# Side-chain changes in a minibinder for holo-[acyl-carrier-protein] synthase

The target is holo-[acyl-carrier-protein] synthase from Oceanospirillaceae.

Target sequence: MQPLFDSALDAAVVGVGTDILAVARIEAVLARTGERFARRILTPAELQLWQARGCPANFVAKQFAAKEALAKALGTGIGAGVSFQQMEVLRSAAGAPLVTLSGAAADHLQRLGGRQALISLSDDQGLILAFAVLSR

Starting binder sequence: SEEELLEELYNVKTLEELRKAAEKVYEFYIKNASPEDRKKLERLIKMAERKPKTPKEVIKRAETIAMIANFLGFVEIRVELADAAYRLQ

Here is the predicted structure of the unmutated complex.
Amino acid sequence: MQPLFDSALDAAVVGVGTDILAVARIEAVLARTGERFARRILTPAELQLWQARGCPANFVAKQFAAKEALAKALGTGIGAGVSFQQMEVLRSAAGAPLVTLSGAAADHLQRLGGRQALISLSDDQGLILAFAVLSR
Amino acid sequence: SEEELLEELYNVKTLEELRKAAEKVYEFYIKNASPEDRKKLERLIKMAERKPKTPKEVIKRAETIAMIANFLGFVEIRVELADAAYRLQ
């Protein structure tokens, strides 16, 4: 079996992942179930922020898309020990996403040789795009 | 109903319960997906159609079905099925 080009060993990036999601899907779910769905996706700190902001659907949509993208970047998706609760996406004072991984998600990052997870979110025309990068 | 299936998924406690609930998700939401969606999901659907023979295969099938549900827009089903599979690993 012949390996791919070795360029990834010279780069700081050890994983990438993306996800795209219509906010309307999350709006519909929250209208039916309220906090049950949100509690599956959001960590306790994220849940507090969500509630403090009046439970906006786009907050949950952004967190869902971000965590799907992070899980894809880890190479696992949600599964193989990785859950939504093992990923926390908060904001810095400057407004940039701050990602903290725990449990199996953190273990997979370390196995990839990564030390940091980064996320970028766009919200346009009712769609959320999440782009995750794992770096050394 | 969707409400009943979601409650079933929420309460899954055994591997056999997971296998049965995942099969219901497949039958109700995936088997009759549009030809367009089935073409896009062909590989994942083939994986989900294989009968699981081991505990690990039951978990993997449930995770695969959850991924298909997500692509089809059944995000509640996606989340609850993935959580049920996670709890039983």
């Amino acid at each position: 079996m012949q390996p791919l080009f070795d360029s990834a060993l010279d780069a700081a990036v050890v994983g990438v992942g993306t996800d795209i999601l219509a906010v309307a899907r999350i709006e519909a779910v929250l209208a039916r179930t309220g906090e049950r769905f949100a509690r599956r996706i959001l960590t306790p700190a994220e849940l507090q922020l969500w509630q403090a902001r009046g439970c906006p659907a786009n907050f949950v949509a952004k967190q869902f898309a971000a965590k799907e993208a992070l899980a894809k970047a880890l190479g696992t998706g949600i599964g193989a020990g990785v859950s939504f609760q093992q990923m926390e996406v908060l904001r810095s004072a400057a407004g940039a996403p701050l990602v903290t991984l725990s449990g199996a998600a953190a273990d997979h990052l370390q196995r990839l040789g990564g030390r940091q997870a980064l996320i970028s979110l766009s919200d346009d025309q009712g769609l959320i795009l999440a782009f995750a990068v794992l770096s050394r | 109903s969707e409400e009943e299936l979601l409650e079933e998924l929420y309460n899954v406690k055994t591997l056999e319960e997971l296998r049965k609930a995942a099969e219901k998700v497949y039958e109700f939401y995936i088997k009759n997906a549009s030809p367009e969606d089935r073409k896009k999901l062909e590989r994942l659907i083939k994986m989900a159609e294989r009968k699981p023979k081991t505990p690990k295969e039951v978990i993997k099938r449930a995770e695969t079905i959850a991924m298909i549900a997500n692509f089809l827009g059944f995000v509640e089903i996606r989340v609850e099925l993935a959580d049920a599979a996670y709890r039983l690993q």

All structures and outcomes here were computed by a structure prediction model that scored the interface, and none was confirmed by experiment.

## The target's glycine-rich loop and nearby surface

The first variant, Glu2Trp + Glu63Trp + Tyr86Arg, scored far below the starting design. The binder's Glu2 had formed a salt bridge with target Arg32, Glu63 had hydrogen-bonded to the backbone of target Ala80, and Tyr86 had rested on target Gly81 and Ser83. The variant could not be placed reliably, perhaps because tryptophan cannot replace glutamate's polar contacts.

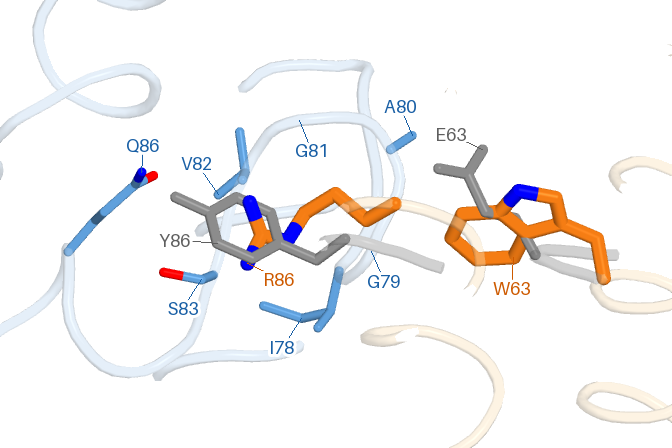
Tyr86Arg and Glu63Trp beside target Gly79, Ala80, Gly81 and Ser83, with old side chains in gray, new ones in orange and target residues in blue. These views use one predicted model apiece and draw its polar contacts as dashes; a bond that most other predictions lack is treated as absent in the text.

Arg78Ala + Glu80Lys also scored below the start. Two salt bridges had linked binder Arg78 to target Glu68 and binder Glu80 to target Arg40. Alanine removed one charge and lysine reversed the other, which may explain why no dependable pose emerged.

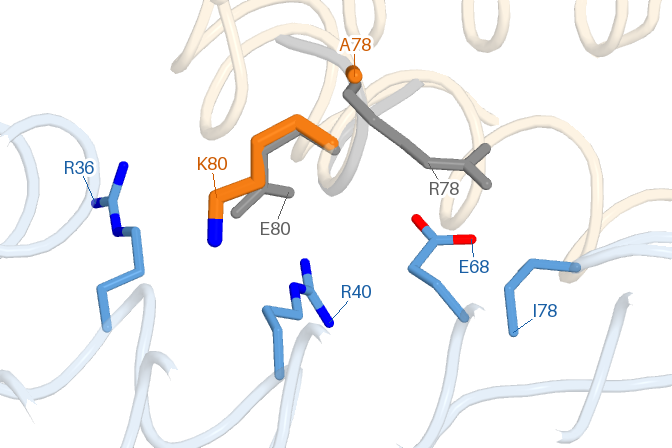
Glu80Lys and Arg78Ala overlaid on the earlier pose, with target Arg36, Arg40, Glu68 and Ile78.

Val75Leu + Arg78Phe scored far above the start and became the working design. Both changes sat in the binder's helix 5. Val75 had touched target Phe37, whereas leucine lay against target Arg25 and Val29. Phe78 gave up the salt bridge but packed against target Phe64, Glu68, Ile78 and Phe84. Covering this largely hydrophobic patch seemed worth more than the charge pair, though neither change was tried alone.

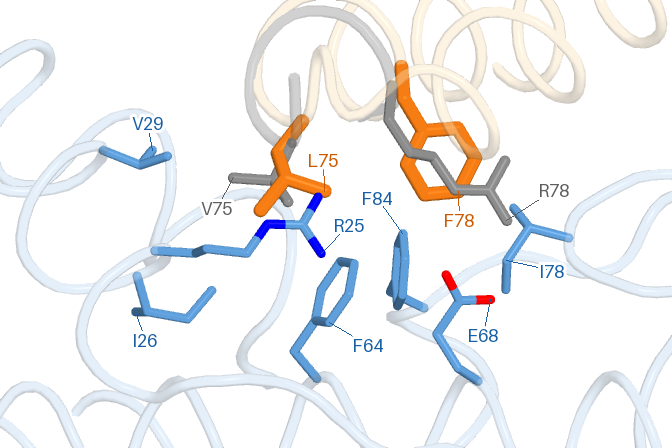
Val75Leu and Arg78Phe among target Arg25, Val29, Phe64, Ile78 and Phe84.

## Binder helices 4 and 5 near target Glu68

Arg38Lys + Asn70Leu scored below the working design. Binder position 38, in helix 3, had no consistent target contact with either side chain. In helix 4, Asn70 had hydrogen-bonded to target Glu68, while leucine only grazed that residue and target Phe64. Binder Tyr86 also lost its hydrogen bond to target Gln86. In this pose, polar contacts had apparently been traded for very little packing.

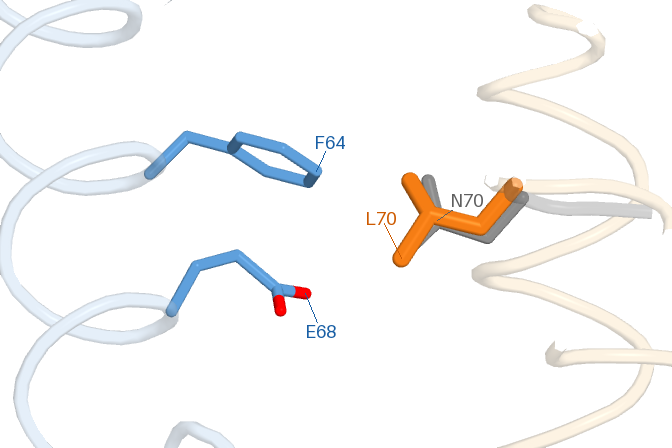
Asn70Leu next to target Phe64 and Glu68.

Asn70Asp + Ala82Pro scored far below the working design, and its placement was uncertain. Aspartate put a negative charge where the binder had hydrogen-bonded to the acidic target Glu68. Ala82 had only brushed target Ile78, but proline lacks the backbone NH that a helix needs and may have distorted helix 5.

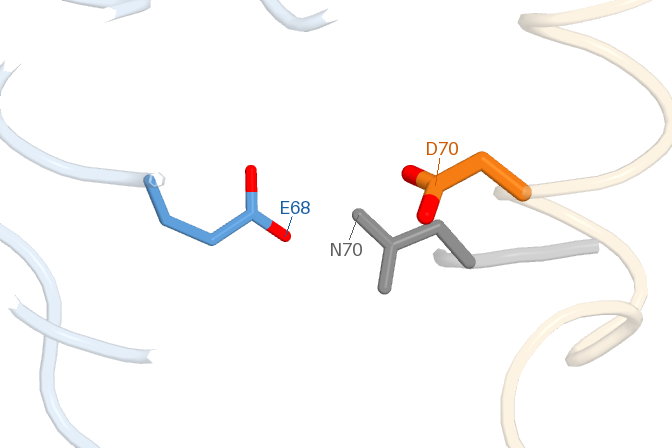
Asn70Asp overlaid on the earlier pose beside target Glu68.

With Phe78Leu + Glu80Tyr + Tyr86Leu, the design scored far below the working one and had no reliable pose. The changes removed the binder's ring from the patch around target Phe64, its acid from beside target Arg40, and the tyrosine that had bonded to target Gln86. Any of these losses could have mattered.

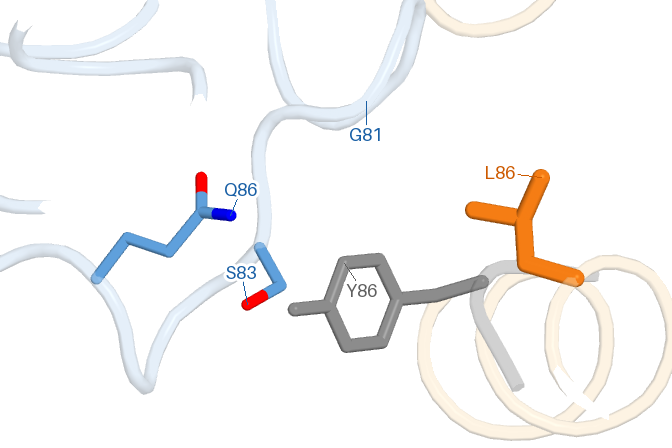
Tyr86Leu overlaid on the earlier pose, with target Gly81, Ser83 and Gln86.

Asn70Tyr + Phe78Val + Glu80Ala likewise scored far below the working design. A bulky ring replaced the binder's small amide beside target Glu68, valine offered less surface to the hydrophobic patch, and alanine could not pair with target Arg40. The model found no convincing arrangement, so any new contacts remained unknown.

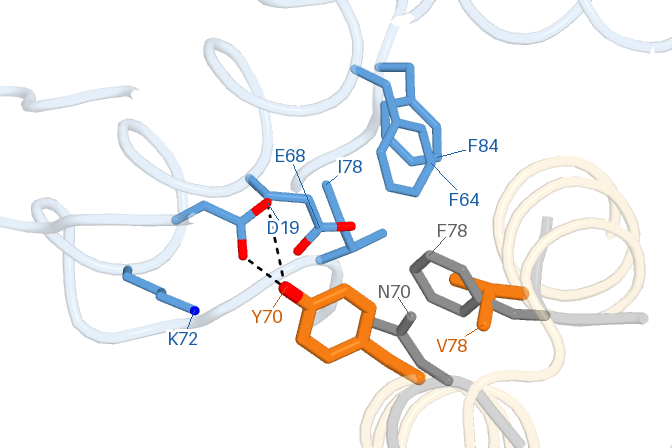
Asn70Tyr and Phe78Val near target Phe64, Glu68, Ile78 and Phe84.

Leu75Ser + Glu80Gln + Tyr86Ile gave another uncertain complex that scored far below the working design. Serine was probably too small and polar to replace the binder's leucine against target Arg25 and Val29. Glutamine kept roughly the shape of binder Glu80 without the charge that had attracted target Arg40, and isoleucine lacked tyrosine's hydrogen-bonding hydroxyl.

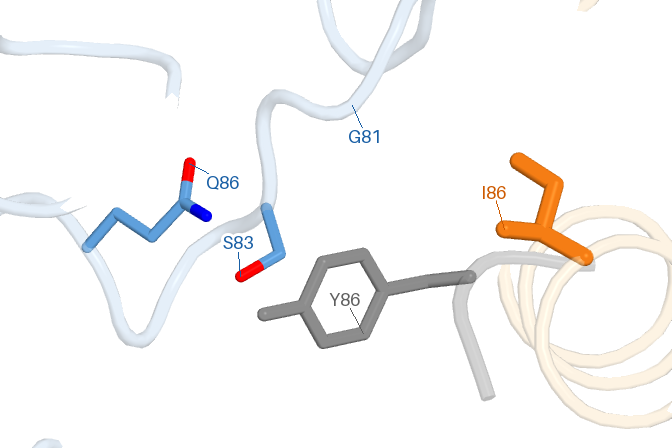
Tyr86Ile overlaid on the earlier pose near target Gly81, Ser83 and Gln86.

Asn70Leu + Ala82Gly scored far below the working design, with no trustworthy pose. Leucine again removed the binder's hydrogen bond to target Glu68. Ala82 had offered little contact, but glycine makes a backbone more flexible and may have loosened helix 5.

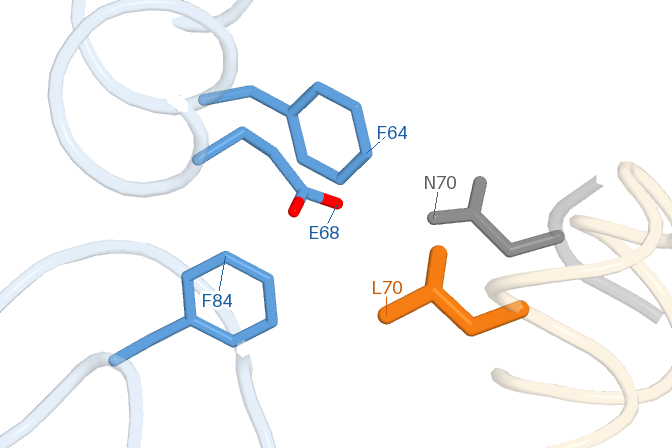
Asn70Leu with target Phe64, Glu68 and Phe84.

## The target's arginines and the rim of the site

Tyr10Leu + Glu76Gln + Glu80Asp scored far below the working design. Tyr10, in the binder's helix 1, had lain against target Arg36 and Arg40, while binder Glu76 and Glu80 had formed salt bridges with target Arg32 and Arg40, respectively. Losing a ring, neutralizing one acid and shortening another plausibly weakened the fit to these arginines, and the variant's position was left in doubt.

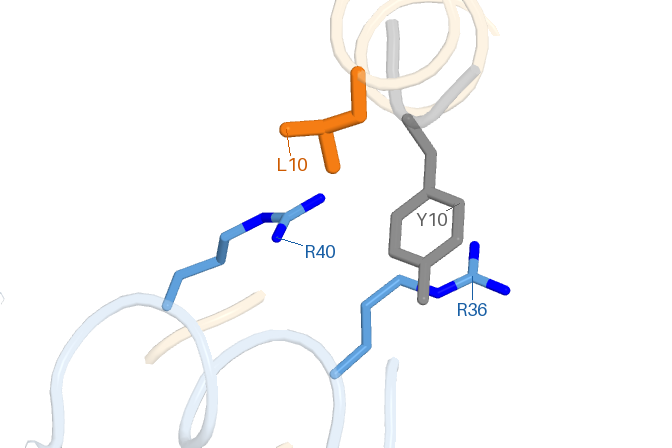
Tyr10Leu overlaid on the earlier pose beside target Arg36 and Arg40.

Asn32Lys + Glu63Phe + Tyr86Ile also scored far below the working design and lacked a dependable pose. Asn32 sat in a binder loop with no lasting target contact. The other two changes removed side chains that had hydrogen-bonded to target Ala80 and Gln86, and their nonpolar replacements may have suited this rim poorly.

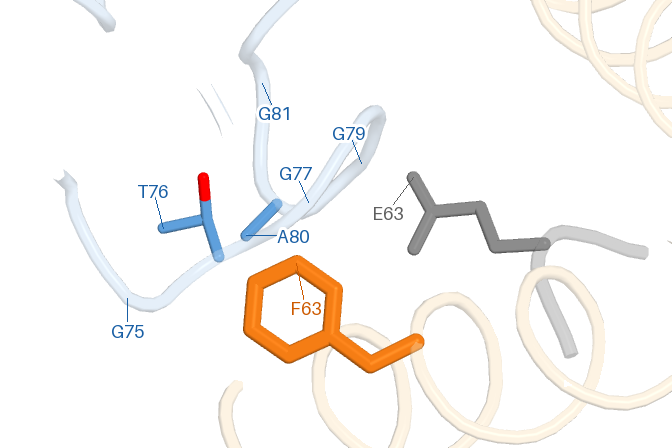
Glu63Phe overlaid on the earlier pose beside the target stretch from Gly75 to Gly81.

Arg38Lys + Asn70Leu + Tyr86Asp scored above the working design and replaced it, with all three changes carried forward. The binder shifted on the target. Asp86 formed a salt bridge with target Arg40, and Leu70 now packed against target Phe64, Ile78 and Phe84, while Lys38 still made no regular contact. Binder Glu3 and Leu6 engaged target Arg32, and binder Met67 met target Ile78. In exchange, binder Glu7, Tyr10 and Glu63 lost contacts with target Arg36, Arg40 and Gly79, respectively.

Because Arg38Lys + Asn70Leu alone had scored lower, Tyr86Asp made the difference in this background. Its salt bridge may have favored a pose in which the leucine could finally reach the hydrophobic patch.

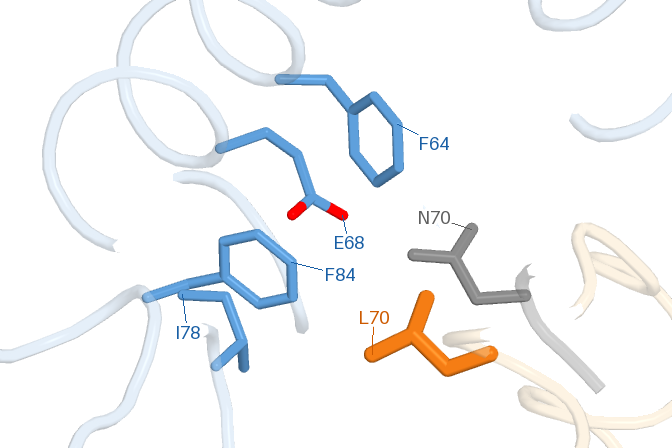
Asn70Leu among target Phe64, Glu68, Ile78 and Phe84.

Glu3Lys + Phe74Tyr + Ala82Asp scored far below the new working design. Lysine lost the salt bridge from binder Glu3 to target Arg32, though binder Glu76 gained one to that arginine. Binder loop position 74 made no sustained contact before or after. Asp82 kept alanine's packing and backbone hydrogen bond with target Arg40 and added a salt bridge. The charge reversal was a plausible culprit, but the contacts alone did not explain so large a drop.

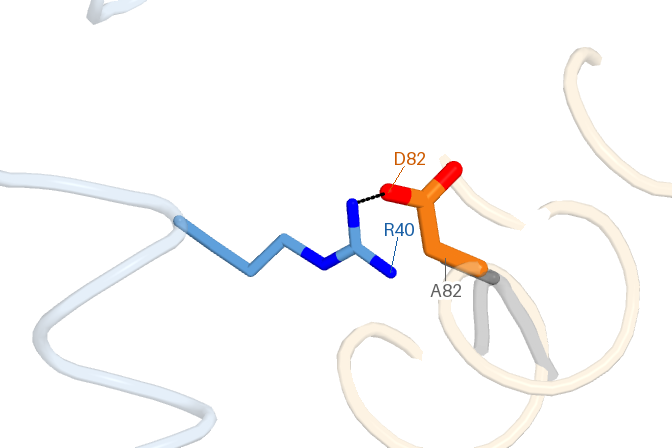
Ala82Asp beside target Arg40.

## Around target Phe64 and Ile78

Leu70Gln + Leu75Glu scored far below the working design and could not be positioned with confidence. Binder Leu70 had covered target Phe64, Ile78 and Phe84, and binder Leu75 had by now been in contact with target Arg25, Val29, Phe37 and Phe64. Burying an amide and an acid against these mostly nonpolar surfaces would be expected to be costly.

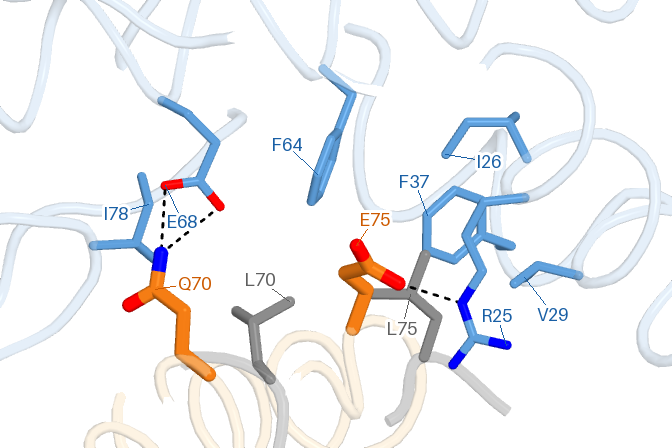
Leu75Glu and Leu70Gln near target Arg25, Val29, Phe37, Phe64 and Ile78.

Met67Ile + Phe71Asn, both in the binder's helix 4, scored above the working design and took its place. Methionine had packed against target Ile78, whereas isoleucine only skimmed it and target Gly79. Phe71 had made no consistent contact, but asparagine hydrogen-bonded to the backbone of target Ile78. Binder Glu76 also gained a salt bridge with target Arg25. The new polar contacts may have outweighed the lighter packing, although the two changes were not separated.

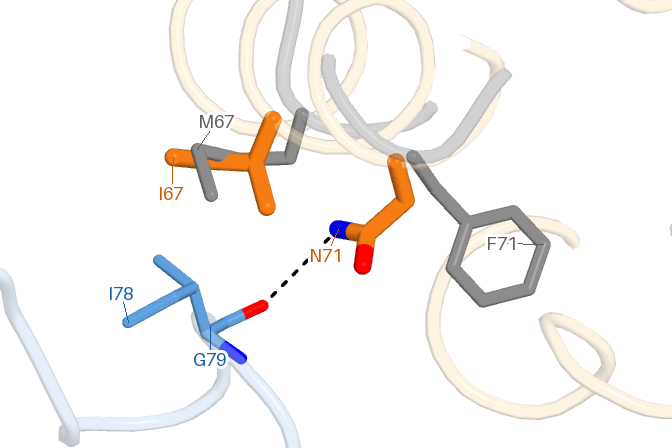
Met67Ile and Phe71Asn beside target Ile78 and Gly79.

## From target Arg25 to Arg40 and the adjoining patch

Gly73Gln + Val79Ile scored below the working design. Gly73, in the binder loop before helix 5, had hydrogen-bonded through its backbone to target Arg25, and glutamine both bonded to and packed against that arginine. Ile79 kept valine's contacts with target Thr33, Arg36 and Phe37 and added Arg40. However, binder Glu76 lost its bridge to target Arg25, suggesting that the added bulk disturbed a better arrangement.

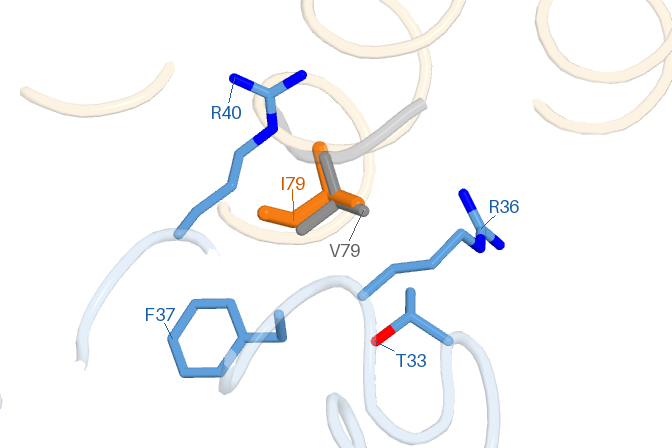
Val79Ile with target Thr33, Arg36, Phe37 and Arg40.

Gly73Gln + Glu80His + Asp83Glu scored far below the working design. Binder Gln73 again lay against target Arg25, and again the bridge from binder Glu76 to that arginine disappeared, this time moving to target Arg32. His80 made a hydrogen bond to target Arg36 in place of a salt bridge. Asp83 had bridged both target Arg36 and Arg40, but the longer glutamate paired only with Arg36. Binder Leu6 also left target Arg32, and binder Ala82 lost its backbone bond to target Arg40. The network seemed sensitive to side-chain length as well as charge.

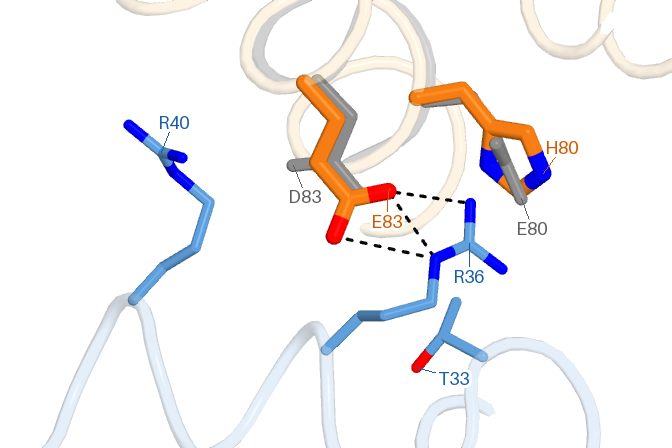
Asp83Glu and Glu80His near target Thr33, Arg36 and Arg40.

Leu44Tyr + Leu70Phe scored far below the working design. In the binder's helix 3, Leu44 had scarcely reached target Ala80, whereas tyrosine bonded to its backbone and packed against target Gly79. Phe70 kept leucine's partners and added target Glu68. Binder Tyr10 and Ile67 gained packing too, while binder Glu76 lost its bridge to target Arg25. These mostly added contacts did not readily account for the large fall.

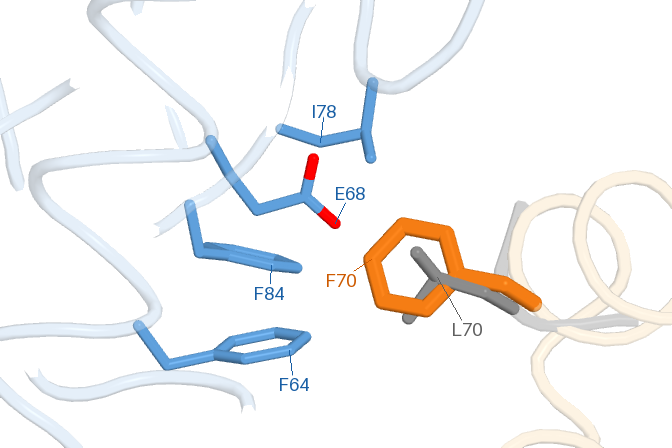
Leu70Phe among target Phe64, Glu68, Ile78 and Phe84.

Glu3Lys + Val79Met scored far below the working design. Binder Lys3 again failed to engage target Arg32, and Met79 touched the same target residues as valine had. Binder Glu76 switched from target Arg25 to Arg32, and binder Ala82 lost its backbone bond to target Arg40. Extra packing from binder Tyr10 and Phe78 did not compensate. Both variants containing Glu3Lys fared poorly, which hinted that an acid suited this position, though the change was never tested alone.

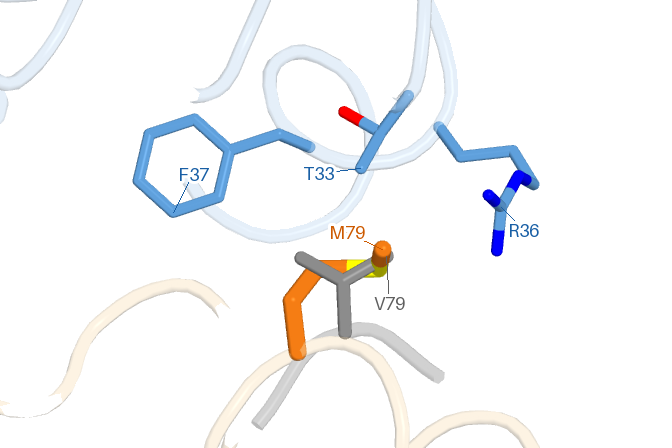
Val79Met beside target Thr33, Arg36 and Phe37.

## What this target wants from a binder

The best design overall was the working design reached with Met67Ile + Phe71Asn, which also carried Arg38Lys + Asn70Leu + Val75Leu + Arg78Phe + Tyr86Asp. It scored far above the start, and its interface was predicted with confidence.

Final binder sequence: SEEELLEELYNVKTLEELRKAAEKVYEFYIKNASPEDKKKLERLIKMAERKPKTPKEVIKRAETIAIIALNLGFLEIFVELADAADRLQ

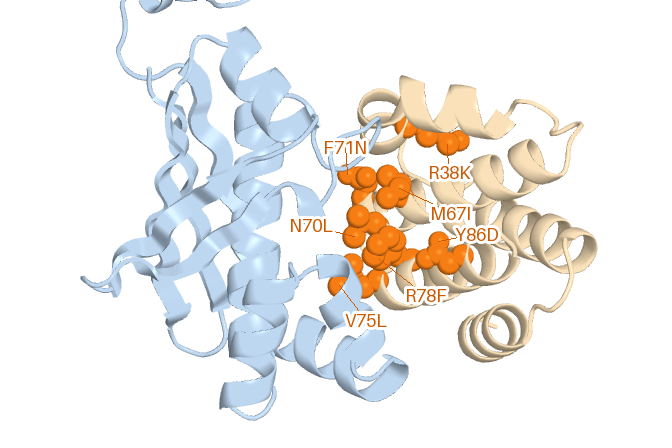
The whole final complex, with the target in pale blue, the binder in pale orange and side chains that differ from the start as orange spheres.

The predictions favored a hydrophobic center of moderately sized side chains. Binder Leu70 covered target Phe64, Ile78 and Phe84, Leu75 covered target Val29, Phe37 and Phe64, and Val79 met target Thr33, Arg36 and Phe37. Binder Phe78, which had first sat on the hydrophobic patch, ended up against target Arg40.

Around that center, they favored acids facing the target's arginines: binder Glu3 at Arg32, Glu76 at Arg25, Glu80 at Arg36, Asp83 between Arg36 and Arg40, and Asp86 at Arg40. Small binder residues supplied hydrogen bonds, Asn71 to the backbone of target Ile78, and Gly73 and Ala82 through their own backbones to target Arg25 and Arg40.

Since changes came in groups, the warnings are inferences. The predictions disfavored variants that reversed or removed the binder's acids at 3, 76 or 80, made the two central leucines polar, enlarged Leu70, Gly73 or Val79, or put proline or glycine at binder position 82. Extra contacts were no guarantee of a higher score, and a side chain's value appeared to depend on the pose the rest of the binder allowed.